Q: The target is a bacterial CRM domain-containing protein, with this sequence: MDLTGKQRRHLRALGHHLDPVVQLGKAGLTDGVVAAVDAALERHELVKVRLGTECPDELDDVADTLSERLRAAVAQTLGRTILLYRRHPKEPKIKLPAGS

The starting minibinder is: GPSLSERARERIRELLASEGESAILPIPLESEEQLREARRAFAGFDGAVIYEHDGRTWLSVEFEEADSPEAAELRAAFEAFRERLRRLR

This is the structural model for those sequences.
Amino acid sequence: MDLTGKQRRHLRALGHHLDPVVQLGKAGLTDGVVAAVDAALERHELVKVRLGTECPDELDDVADTLSERLRAAVAQTLGRTILLYRRHPKEPKIKLPAGS
Amino acid sequence: GPSLSERARERIRELLASEGESAILPIPLESEEQLREARRAFAGFDGAVIYEHDGRTWLSVEFEEADSPEAAELRAAFEAFRERLRRLR
Repeated sequence: MDLTGKQRRHLRALGHHLDPVVQLGKAGLTDGVVAAVDAALERHELVKVRLGTECPDELDDVADTLSERLRAAVAQTLGRTILLYRRHPKEPKIKLPAGS
Repeated sequence: GPSLSERARERIRELLASEGESAILPIPLESEEQLREARRAFAGFDGAVIYEHDGRTWLSVEFEEADSPEAAELRAAFEAFRERLRRLR
């Protein structure tokens, strides 16, 4: 999913109010973690994921893998957190500024 | 009022120190006049977002690159806004 710069800024602003709902531990990005992030995106559309200090995976690699596997946009990577967005196909909750 | 502006300045300073150059600075807009001044001060700046969250109106300001002309303009607009907000209730 491709977001405009304006849309990313909007999502980043909303993301400031979020706490991480999923944290990666020493096992890294497991299928269980991917499933948890998928469920969170389905419920909330915008979710924050944190890599714990013990997580062996690289931040950008995790962000890319989650984006590809879950068909989600990466709105931000900051510190050890990833902000992910996926619009619900039937009941969207977040209204983004128009690209059109 | 002036005390609200001083708290906003302290908050911004703290966020910039901890978040680096691209910090998002969420400031609550608590009156119609503050909202009007925020719209005026940041008209045309893509780094500023006004939005509703949890029943309140917020201004978030992002500095994507410290040395770019756009970042300098946004800082100047933000300083002008802080000065005006200091004079508002």

A: Every structure and every effect on binding here is a computational prediction, not a measurement.

Q: The first step is E62→V, in the binder's third strand. Is that a gain or a loss for binding?

A: E62 has no assignable contacts, because the starting design has no reliable placement on the target. The swap is a predicted loss, and the variant is not placed reliably either. Valine removes a negative charge, which may matter to an arginine-rich target.

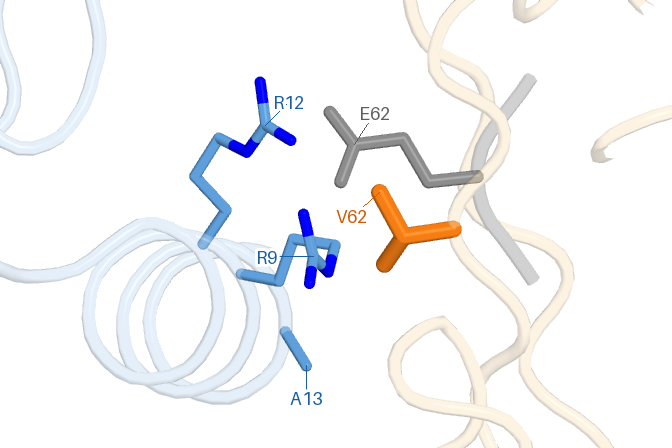
Binder swap E62→V, with the old side chain in gray, the new one in orange, and target residues R9, R12 and A13 in blue. Here and below, any dashes link polar atoms that lie close in one sampled model; a bond that most other predictions lack is treated as absent in the text.

Q: Should E19→Y in the binder's first helix, together with P26→N in its first strand, bind worse than the working design, which is still the starting sequence?

A: Neither original residue has a known partner. Yes, the pair is expected to bind worse. The binding position stays uncertain, and the two swaps cannot be judged separately.

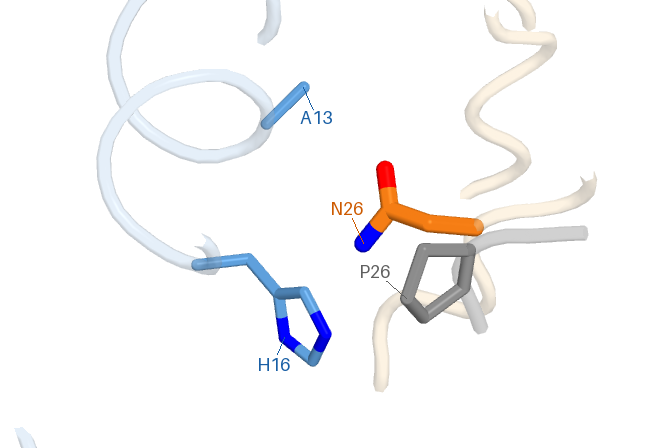
Binder swap P26→N, with target residues A13 and H16.

Q: Rate Y51→W, in the binder's second strand: helps, hurts, or neutral?

A: What the tyrosine touches is unresolved. The swap hurts, by prediction, and yields no trustworthy arrangement. Tryptophan's larger double ring may be a poor substitute for tyrosine's shape and hydroxyl.

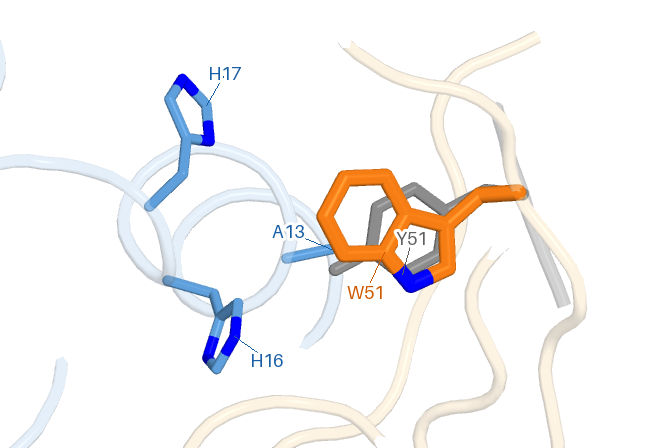
Binder swap Y51→W, with the old binder laid onto the new pose beside target A13, H16 and H17.

Q: Is the Y51→F variant a stronger binder than the working design?

A: It replaces the same unplaced tyrosine, and no, it is modelled as weaker. Phenylalanine lacks only the hydroxyl, which suggests that group is useful, though no dependable contacts show how.

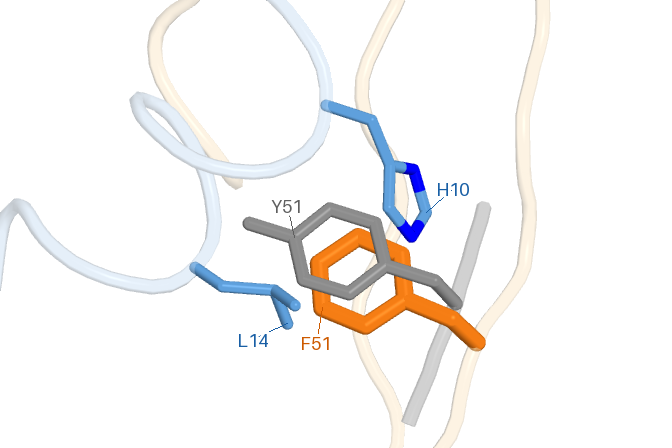
Binder swap Y51→F, with the old binder laid onto the new pose beside target H10 and L14.

Q: Which label fits binder swap E62→D: beneficial, detrimental, or neutral?

A: The glutamate's partners are undetermined, and the computed label is detrimental. The variant's docking is also uncertain. Aspartate keeps the charge on a shorter side chain, so, taken with valine, it hints that reach matters as well as charge.

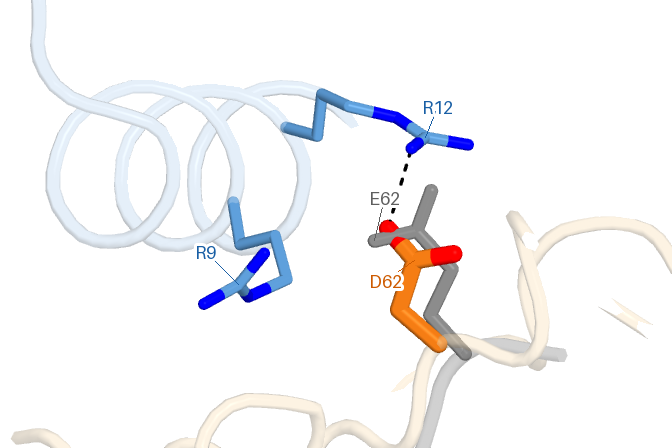
Binder swap E62→D, with target residues R9 and R12.

Q: Do I24→P in the first strand and V49→L in the second make this a better or a worse binder?

A: Neither old side chain can be located against the target. The prediction is a worse binder, still without a settled position. Proline removes a backbone hydrogen-bond donor and both swaps give up strand-friendly beta branching, but either could be responsible.

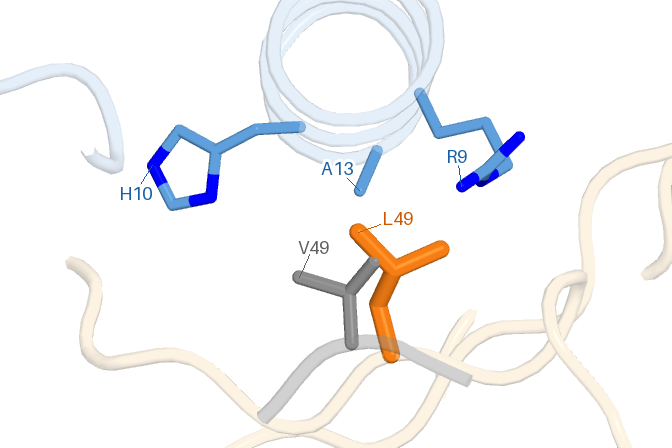
Binder swap V49→L, with target residues R9, H10 and A13.

Q: Is Y51→D a gain or a loss for the binder?

A: Y51 still has no defined partner, and this is a predicted loss, with no clear docking. All three replacements fall short, so the position may need tyrosine's ring and hydroxyl together.

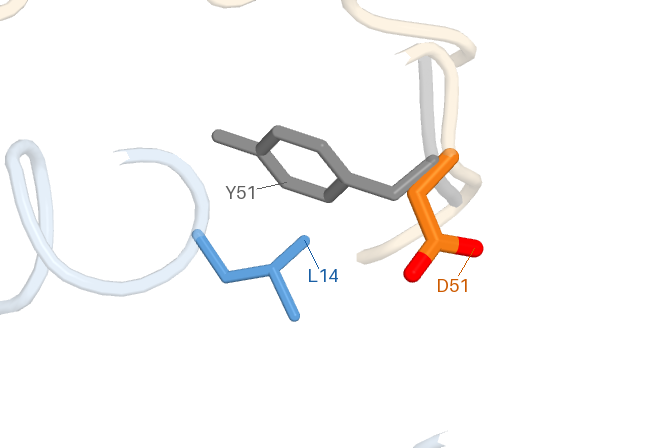
Binder swap Y51→D, with the old binder laid onto the new pose beside target L14.

Q: Should H53→R in the binder's second strand, combined with E62→V, bind worse than the working design?

A: Contacts are unknown for both old residues. Yes, it is expected to bind worse, and its placement remains doubtful. E62→V is unfavorable alone, so all this shows is that the arginine does not rescue it.

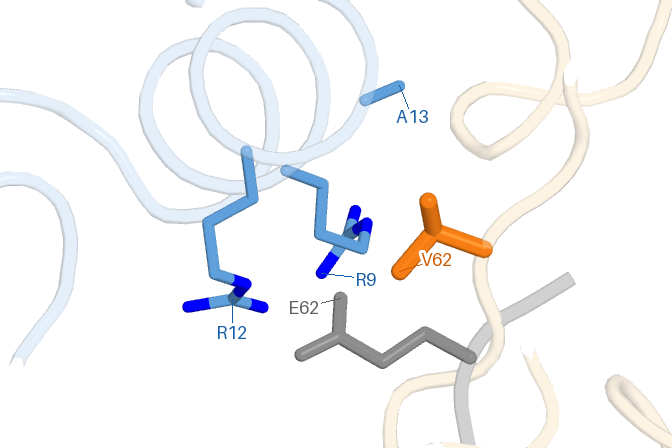
Binder swap E62→V, with target residues R9, R12 and A13.

Q: Does W58→Q, in the binder's third strand, help, hurt, or do neither?

A: The tryptophan has no established target contact. The swap is computed to hurt, with the pose still unresolved. Losing a broad aromatic surface could cost packing within the binder or against the target.

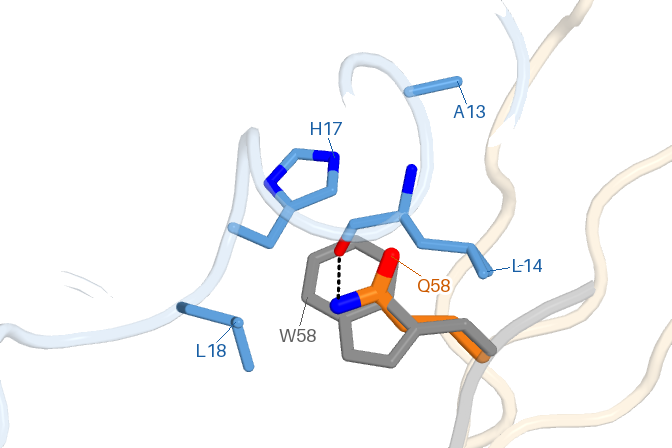
Binder swap W58→Q, with the old binder laid onto the new pose beside target A13, L14, H17 and L18.

Q: Is the H53→F variant a stronger binder than the working design?

A: The second-strand histidine has no assignable partner. Yes, the variant is predicted to be stronger, and it becomes the working design. The binder now takes a defined position, with F53 against target H17 and L18. A nonpolar ring probably suits that leucine, just past the target helix, better than polar histidine does.

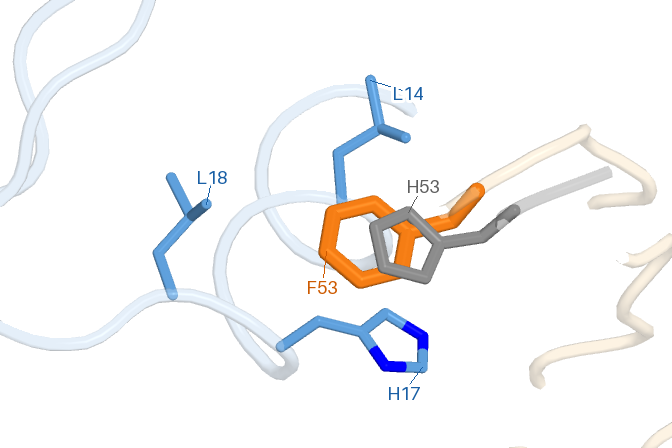
Binder swap H53→F, with target residues L14, H17 and L18.

Q: Choose a label for G47→Q, in a binder loop: beneficial, detrimental, or neutral.

A: G47 only grazes target R9. The swap is modelled as beneficial and is carried forward. Glutamine also just brushes R9, so the contacts do not explain the gain.

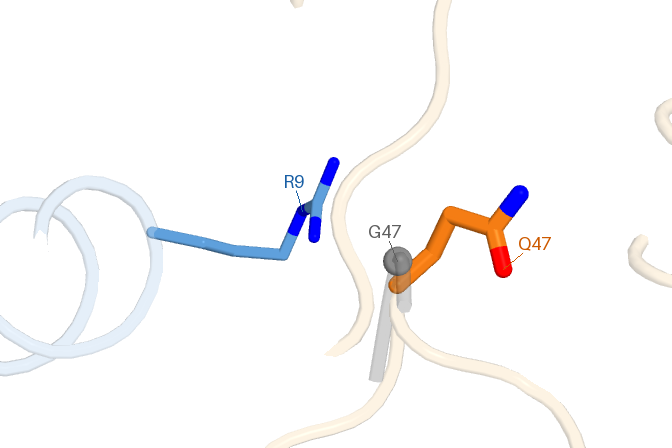
Binder swap G47→Q, with target residue R9.

Q: Do I24→T and Q47→Y together give a better or a worse binder?

A: Binder I24 rests against target R12 and H16, while Q47 skims R9. The prediction is a far worse binder, which loses its defined position. Threonine may offer too little nonpolar surface to those side chains, but the bulky tyrosine could also be at fault.

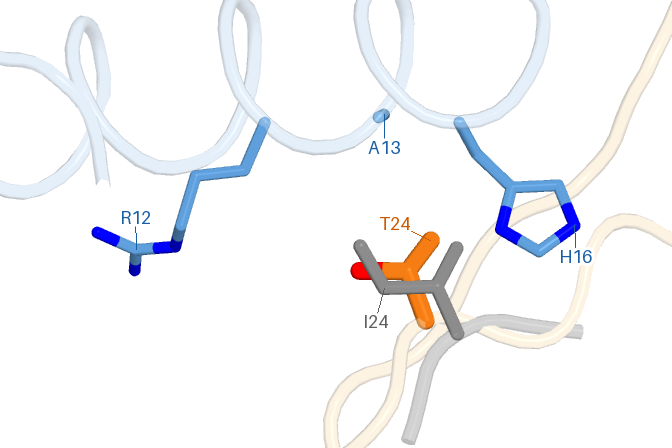
Binder swap I24→T, with target residues R12, A13 and H16.

Q: Is E19→Q, in the binder's first helix, a gain or a loss?

A: E19 makes only glancing contact with target H16 and L78. The predicted result is a wash, so E19 stays. Glutamine touches the same pair just as lightly, suggesting that the charge matters little here.

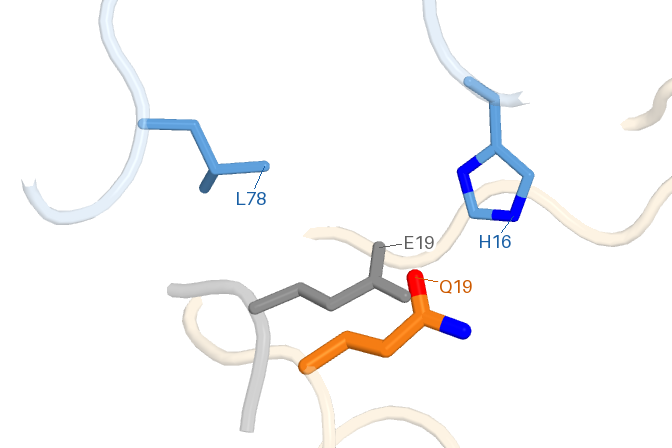
Binder swap E19→Q, with target residues H16 and L78.

Q: Should the binder with S60→Q, in its third strand, bind worse than the working design?

A: S60 lightly touches target A13. Yes, it is expected to bind far worse. Q60 presses against target A13 and H16 and hydrogen-bonds to H16, but binder I24 loses its packing with R12 and H16, and binder F53 loses L18. The longer side chain probably acts as a wedge, making its own contacts at its neighbors' expense.

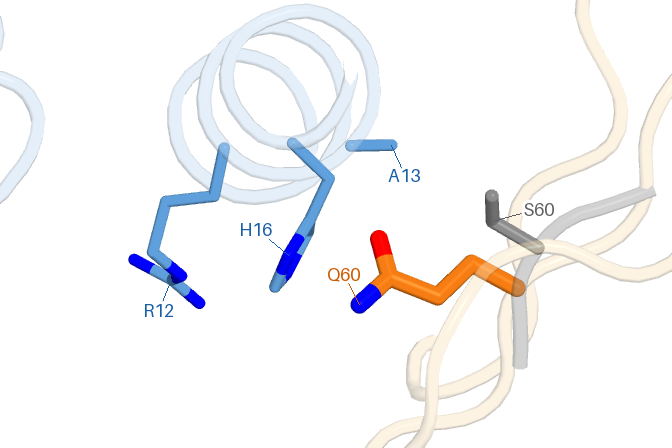
Binder swap S60→Q, with target residues R12, A13 and H16.

Q: Rate the binder pair I24→E and V49→F: helps, hurts, or neutral?

A: I24 lies against target R12 and H16, and V49 nestles among target R9, H10 and A13. The pair is computed to hurt badly, leaving no reliable placement. Phenylalanine may be too large for valine's spot, or glutamate too polar for isoleucine's; this step cannot separate them.

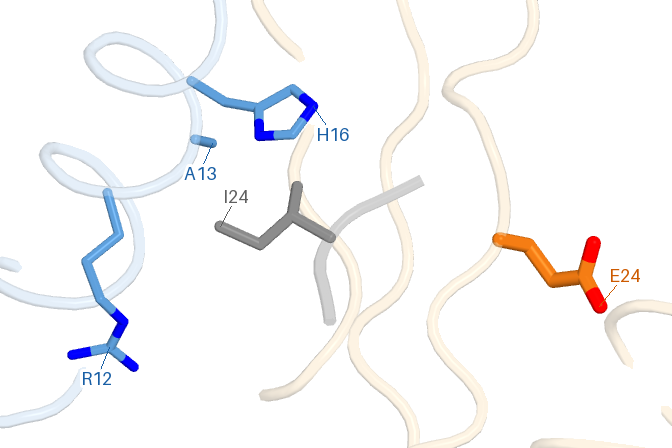
Binder swap I24→E, with the variant laid onto the earlier design's pose beside target R12, A13 and H16.

Q: With R75→Y and R86→E, both in its third helix, is the binder stronger than the working design?

A: Neither arginine touches the target consistently. Yes, it is predicted to be far stronger, and both swaps are kept. The new residues make no lasting target contact either, yet binder Q47 now packs against target R9, and binder E64 forms a salt bridge with target R12. The effect looks indirect: a more negative binder may suit this basic site, or the helix may support the sheet differently. Neither swap can take the credit alone.

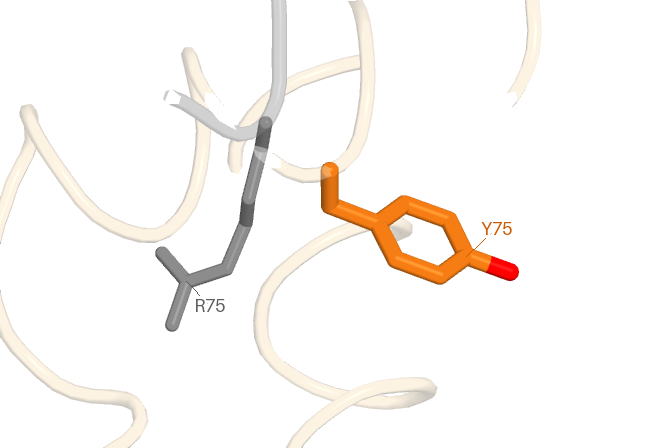
Binder swap R75→Y, with no target residue near enough to be drawn.

Q: Is S22→T, in a binder loop, beneficial, detrimental, or neutral?

A: S22 just reaches target Q76 and L78. The swap is modelled as neutral, so serine stays. Threonine brushes the same residues, suggesting room for a methyl group at this edge. Binder Q47 loses its packing against target R9, at no evident cost.

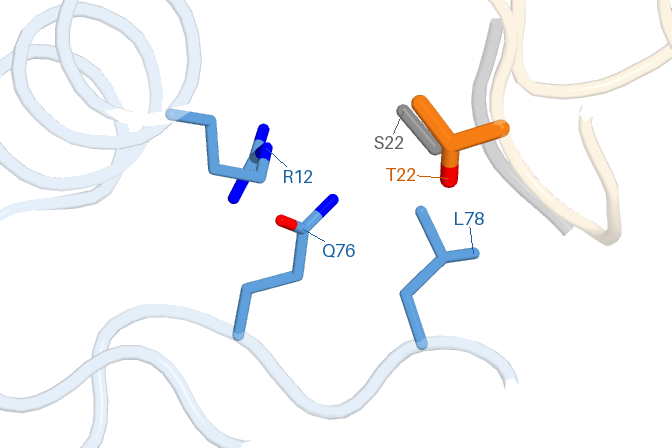
Binder swap S22→T, with target residues R12, Q76 and L78.

Q: Which design is best overall?

A: The one carrying G47→Q, H53→F, R75→Y and R86→E. It is predicted to bind far better than the start, through a confidently modelled interface.

Its sequence is: GPSLSERARERIRELLASEGESAILPIPLESEEQLREARRAFAGFDQAVIYEFDGRTWLSVEFEEADSPEAAELYAAFEAFRERLERLR

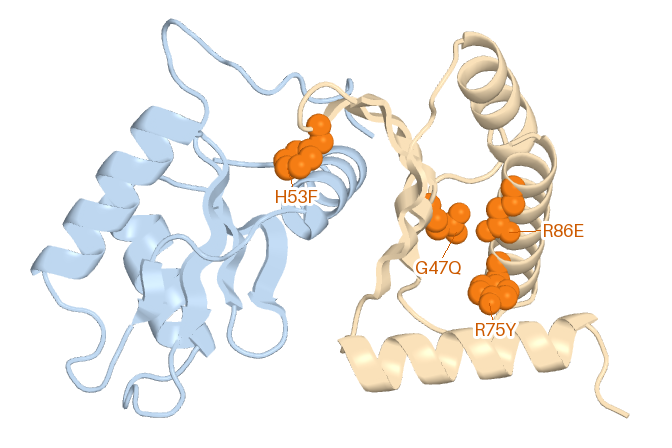
The whole final complex, with the target in pale blue, the binder in pale orange, and side chains that differ from the start as orange spheres.

Q: What does this target want from a binder?

A: The predictions favor a sheet laid across the target helix from R9 to H17, with aromatic rings at one end. Binder F53 covers target L14, H17 and L18, and binder W58 leans on H17. Binder Y51 packs against target A13, L14 and H17 and hydrogen-bonds to H17, which may explain the earlier preference for tyrosine.

At the other end, they favor long acidic side chains. Binder E62 forms salt bridges with target R9 and R12, and binder E64 with R12. Target R9 also meets binder Q47 and makes a backbone hydrogen bond with binder D46.

In between, they favor compact side chains: binder V49 against target R9, H10 and A13, binder I24 against R12 and H16, binder P26 against H16, and a small residue at binder position 60. Less positive charge away from the interface may also help.

They argue against lengthening binder S60 to glutamine, shortening or neutralizing E62, and replacing Y51 or W58. Proline or polar residues at binder position 24 and larger ones at 49 also look risky, though those appear only in paired swaps.